The target, a DUF7674 domain-containing protein from Actinomycetes: MTTPGVPPTDGTTPQPPAPGAPGGSAPAPAASPDVRFVEELVAELPGFADAYEAHVFNENGVLPHVFFMDVVEETVQAFLGEESDVPDWRRTLDFLEERTGSDTPEVQAVIVTSFLNDLPYPGQPGHDIVRHLPPRMAATFSRIRPKG

The starting design, a 79-residue minibinder: SYKSPLAIIRFYGLTVYREEQVSDEVRIFYARDPNGVEYIVEEELFRTKRGRRYAVLWYRAADGSEPYLLGYYRARRRR

Co-folded model of the target and the binder:
């Protein structure tokens, strides 16, 4: 579930939207570990390609914590059987599980704060997915959300 | 949990008073905040290489100010 930004205030000019086609074409800097993590996810699970393309179009780049809002949504949609063109939710969980507890803090922050913490809360559709978390993610989830 | 442009616009505290389909890909909502300040909200459809459709929304004050990104969501053909 995604929450829109803050409402505009009187006399405040909104920021330009992230253009789909920025004007500049500078050499890409070396990707940070969390950006590489997103790239690896999309490469391994090509079903995320559409969400990735829309994200890059809208953000003019990769913002891993924002992109993972789409990852959570599509994983929950797959779990609920609501969409057929999203990645298999068990494969997504397995991909994340293999990288849970790695020594890369940027990747752990994405998994913990932007995936596990963003899973549905009790009473929301798809909350039952938490019962299917593999062991490392389940242990982490129980620590950050002890009430489920 | 599917979103709609009207739900997003209402979340921002705006009330739509006019809607205009500019093209197959662009829809404009004219909206007003509680103080009567007018905004233009543009919904622009984006299609991925694999054919999936998204809607991108942004708004600006009607006085020509720079736009602000509201977000994007998967768009369904429906309508």

The site is a largely helical, acidic surface, where the target's D50, E53, D70, E74, E83 and D85 accompany the nonpolar A54 and F57. The binder meets it mainly with three strands and a loop, bringing arginines to the acids and aromatic rings to A54. All structures and binding effects here are computed and would need experiments to confirm them.

At each step, a script edits the parent, meaning the best design so far.

## Step 1: positions 47, 49 and 54

R47->N, K49->R and Y54->D together are expected to hurt badly, and the variant has no reliable pose. In the parent, R47 only grazes target E53, while K49 hydrogen-bonds to it through the backbone. Y54, on strand 4, lies against target D50 and A54 and hydrogen-bonds to the backbone of A51. Replacing that ring with a negative charge beside D50 is the likeliest problem, though the edits are not separated.

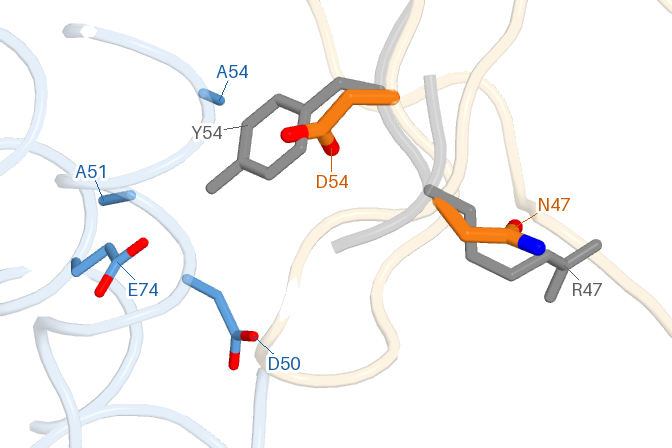
Y54->D and R47->N on the parent's pose near target D50, A51, A54 and E74, with old side chains gray, new ones orange and target residues blue. Dashes in these pictures mark polar contacts in a single prediction; a bond that most other predictions lack is treated as absent in the text.

## Step 2: positions 11 and 67

With F11->Y and P67->D, the design ranks higher and becomes the parent. In the binder's first helix, F11 rested on target T3; after a shift in pose, Y11 rests on M1 and P8. Loop position 67 makes no lasting contact either way, and either edit could account for the gain.

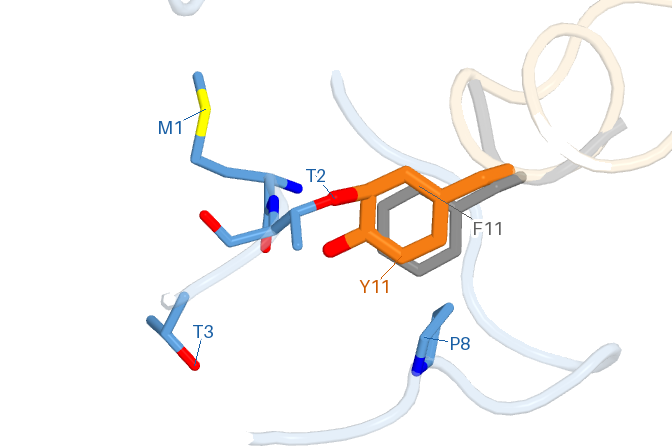
F11->Y near target M1, T2, T3 and P8, with the old binder overlaid on the new pose.

## Step 3: positions 11, 12 and 74

Y11->L, Y12->V and R74->K come out far behind in the prediction, with no dependable pose. The first two remove rings facing the target's N-terminal stretch, although Y12 only brushes T2 and P14. On strand 5, R74 forms a salt bridge with target D85. Lysine keeps the charge but offers fewer hydrogen bonds, so the loss could arise in either region.

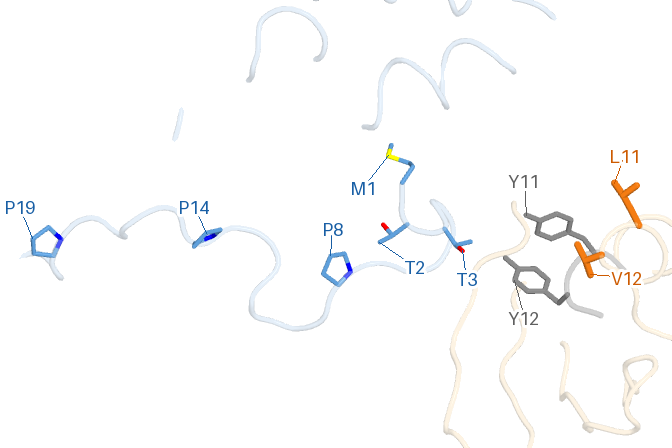
Y11->L and Y12->V near target M1, T2, P8 and P14.

## Step 4: positions 69 and 70

L69->N and L70->Y, both on strand 5, are favored by the calculation and carried forward. L69 leaned on target F57, whereas the amide of N69 hydrogen-bonds to target N58. Position 70 stays out of steady contact.

The pose also shifts: binder S1 gains a backbone hydrogen bond to target E73 and binder E44 meets F57, while binder R76 loses a salt bridge to E83. The new amide pairing is thus only one possible cause.

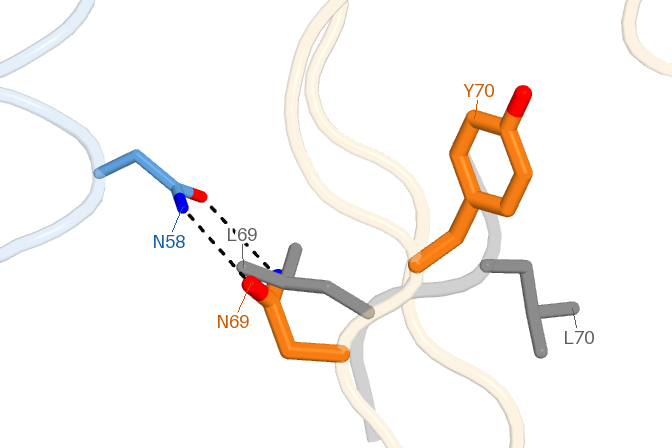
L69->N and L70->Y near target N58, with the old binder overlaid on the new pose.

## Step 5: positions 69 and 74

After N69->D and R74->M, the modelled interaction gets much weaker and the binder adopts a different pose. D69 loses the hydrogen bond to target N58. R74 had salt bridges to target E83 and D85, which neutral methionine cannot make, and M74 lies on D50 and A51 instead. Both edits make the binder more negative, which probably suits this acidic site poorly.

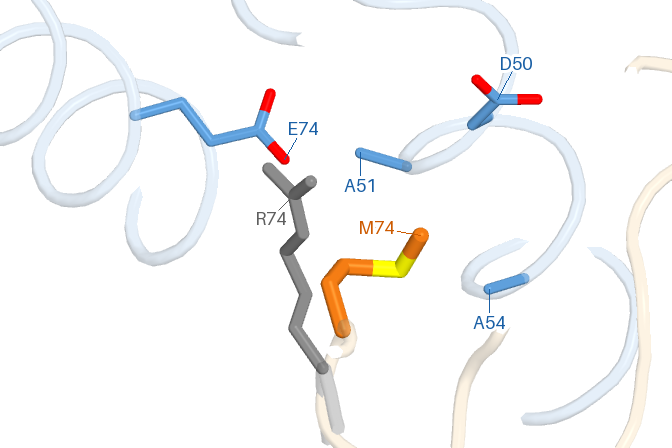
R74->M near target D50, A51, A54 and E74, with the old binder overlaid on the new pose.

## Step 6: positions 46 and 49

F46->Q with K49->N ranks far lower, leaving no trustworthy pose. F46, on strand 3, covers target A54 and F57, a nonpolar patch that glutamine would plausibly fit less well. K49 bonds to target E53 through the backbone, which asparagine could in principle do too.

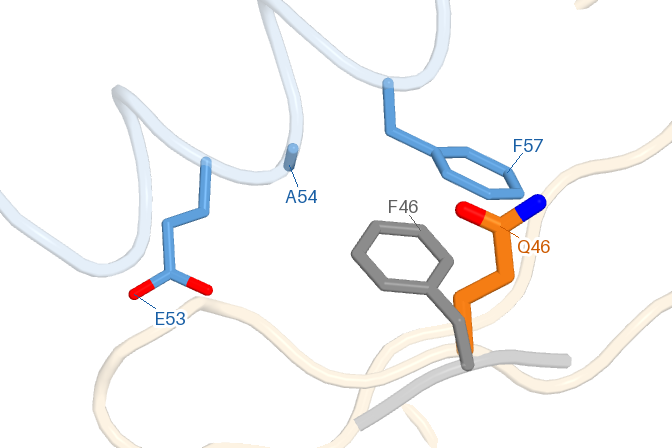
F46->Q on the parent's pose near target E53, A54 and F57.

## Step 7: positions 49, 56 and 70

K49->N, V56->R and Y70->M are expected to help, and all three enter the parent. N49 keeps the backbone bond to target E53 and also rests against it, which points to F46->Q as the trouble in step 6. On strand 4, R56 touches target F57 and N58 as valine did, while adding positive charge. M70 has no steady contact.

As the pose adjusts, binder N69 bonds to the backbone of target N58 and the R76 bridge to E83 returns, but the S1 and E44 contacts from step 4 disappear. No single edit can take the credit.

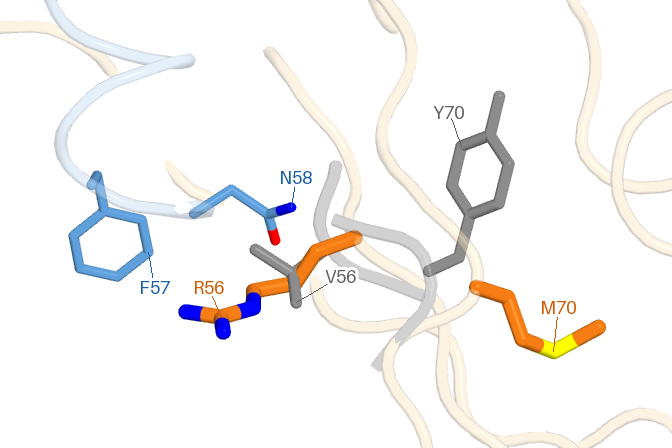
V56->R and Y70->M near target F57 and N58, with the old binder overlaid on the new pose.

## Step 8: position 67

D67->W alone comes out ahead in the prediction and is kept. Neither loop residue holds a contact with the target, and the shifted pose even loses binder N69's bond to the backbone of target N58. The contacts do not explain the gain, though shedding a negative charge may help against an acidic target.

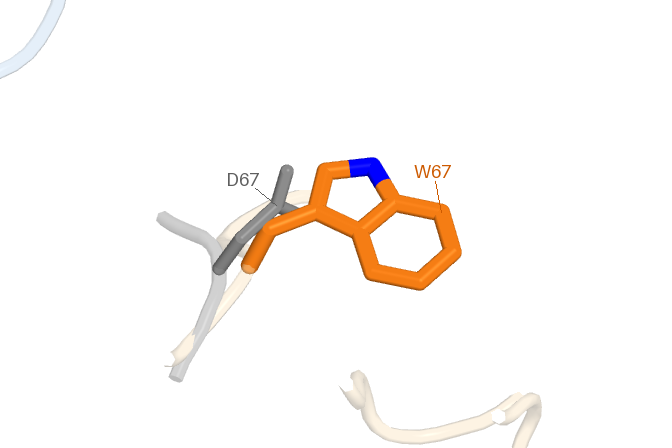
D67->W, with the old binder overlaid on the new pose and no target residue close enough to draw.

## Step 9: positions 49 and 68

With N49->Y and Y68->W, the modelled interaction gets stronger, making this the new parent. Y49 no longer rests against target E53 but retains the backbone bond. On strand 5, Y68 touched only target P16, while W68 spans P14, Q15 and P16 in a shifted pose. Broad aromatic rings pack well on prolines, a plausible explanation, though the edits are not tested apart.

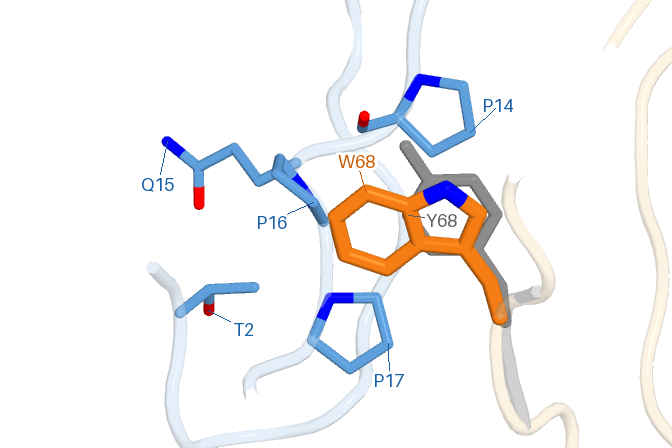
Y68->W near target P14, Q15, P16 and P17.

## Step 10: positions 50 and 56

R50->K and R56->I are strongly disfavored by the calculation, which finds no convincing pose. The binder's loop residue R50 lies against target D50 and forms a salt bridge with it, and lysine may not reproduce that geometry. Isoleucine removes a charge and shortens the side chain beside target F57 and N58. Either could be responsible.

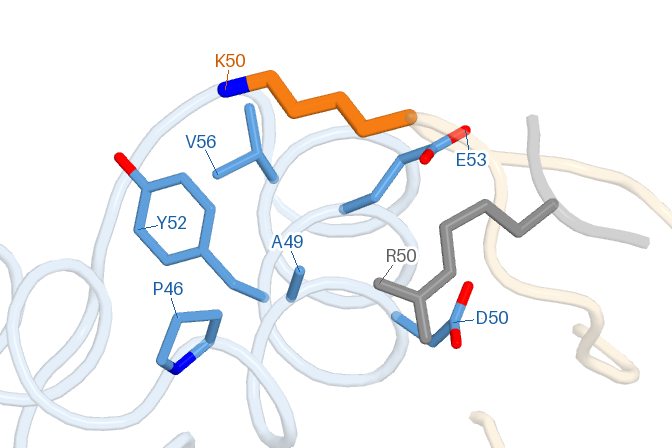
R50->K on the parent's pose near target P46, A49, D50 and E53.

## Step 11: position 56

R56->Q by itself ranks much lower. Q56 still touches target F57 and N58 and even adds a hydrogen bond to N58, but the pose shifts and binder W68 loses target P14. That loss, or the missing charge, may outweigh the new bond. Uncharged valine served here in earlier parents, so the preference for arginine may depend on the surrounding design.

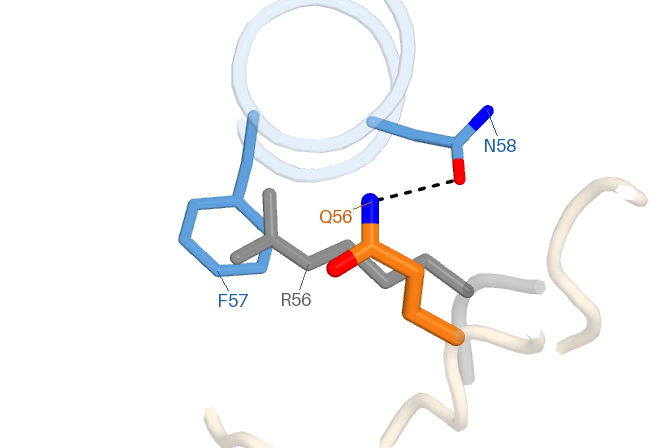
R56->Q beside target F57 and N58.

## Step 12: position 72

Y72->F is expected to hurt severely, and no reliable pose remains. Y72, on strand 5, nestles among target A54, H55, N58 and D70, hydrogen-bonding to H55 and D70. Phenylalanine keeps the ring and lacks only the hydroxyl, which strongly suggests that those bonds anchor the interface.

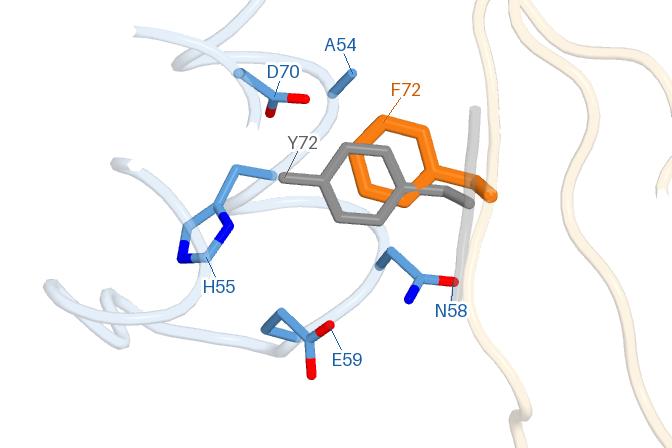
Y72->F on the parent's pose near target A54, H55, N58 and D70.

## Step 13: positions 39, 48 and 54

Y39->L, T48->R and Y54->R fall far behind in the prediction, without a settled pose. Y39 has no steady target contact, though it could support the fold. T48, on strand 3, hydrogen-bonds to target D50 and fits against D50 and E53, where arginine may be too bulky. Y54 loses its ring, as in step 1. Adding positive charge does not appear to be enough.

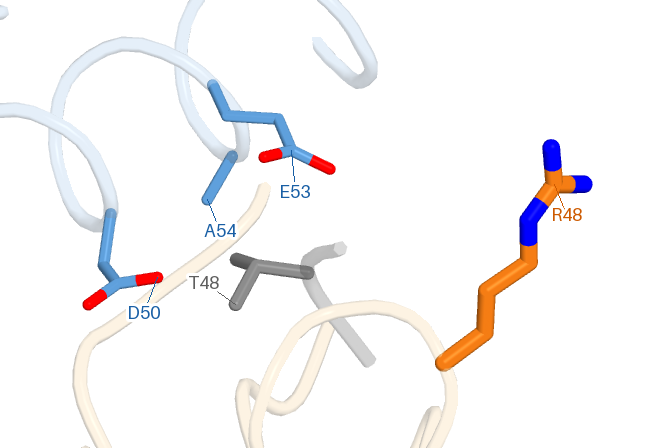
T48->R on the parent's pose near target D50, E53 and A54.

## Step 14: positions 12 and 52

Y12->R and R52->Q make the modelled interaction much weaker and shift the pose. Position 12 gives up only a glancing touch on target V6. R52, on strand 4, forms salt bridges with target D50, E74 and D85. Q52 still touches D50 and hydrogen-bonds to D85, but cannot balance the clustered charges, making it the likelier cause.

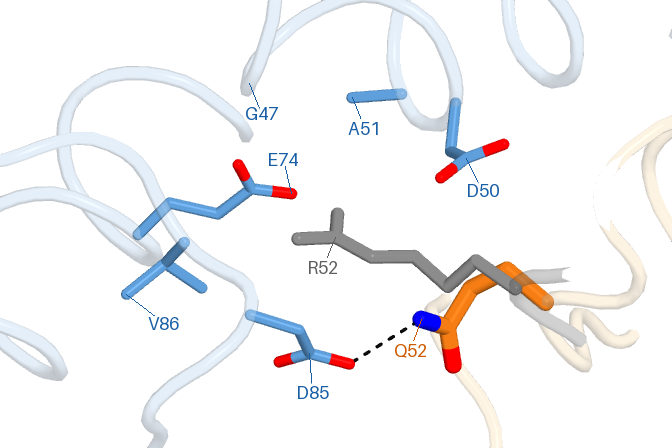
R52->Q near target D50, E74, D85 and V86.

## Step 15: positions 56 and 69

R56->L with N69->K is heavily disfavored by the calculation, and its pose is uncertain. Both parent residues meet target N58, R56 by packing and N69 by a hydrogen bond. Leucine offers no polar group and lysine may be too long to replace the amide, but their effects cannot be separated.

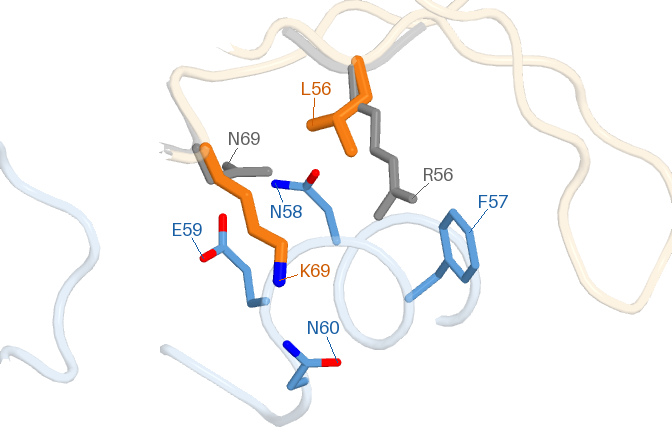
R56->L and N69->K on the parent's pose near target F57, N58 and E59.

## Step 16: positions 50 and 52

R50->L and R52->F rank far lower and yield no credible pose. Both arginines form salt bridges with target D50, and R52 also reaches E74 and D85. Nonpolar replacements would probably leave these acids covered but without charged partners.

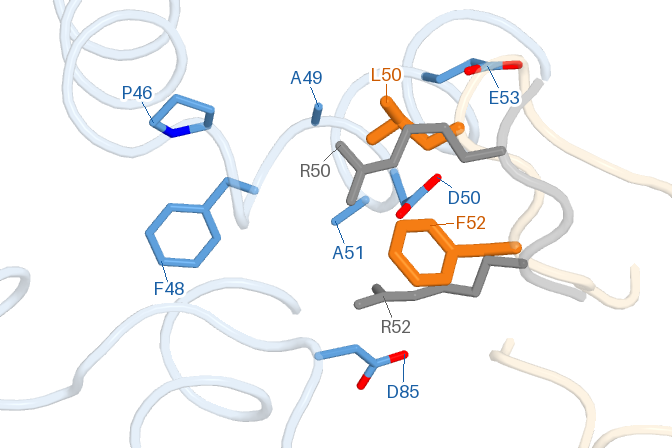
R50->L and R52->F on the parent's pose near target A49, D50, E53 and D85.

## What this target wants

The best design, from step 9, ranks far above the start and has a confidently predicted interface: SYKSPLAIIRYYGLTVYREEQVSDEVRIFYARDPNGVEYIVEEELFRTYRGRRYARLWYRAADGSEWWNMGYYRARRRR

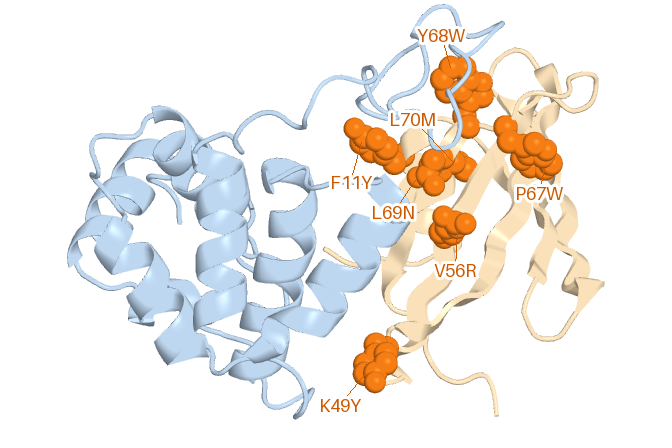
The final complex, with the target pale blue, the binder pale orange and side chains that differ from the start as orange spheres.

The predictions favor arginines facing the target's acids: binder R50 at D50, R52 among D50, E74 and D85, R74 at D85, and R76 at E83. They also favor aromatic cover, with binder F46 and Y54 around target A54 and W68 along P14 to P16. Among polar contacts, binder T48 pairs with D50 and N69 with N58.

The clearest evidence comes from single edits. Binder position 72 prefers tyrosine, with its hydroxyl available to target H55 and D70, and position 56 prefers arginine to glutamine beside F57 and N58. Tryptophan beats aspartate at 67, for reasons the contacts leave open. Position 49 bonds through its backbone and accepts lysine, asparagine or tyrosine.

The calculations argue against stripping charge from the interface arginines, replacing the central rings, or placing acids near the target's own. Even conservative swaps deserve caution, since losing one hydroxyl is enough to undo the predicted pose.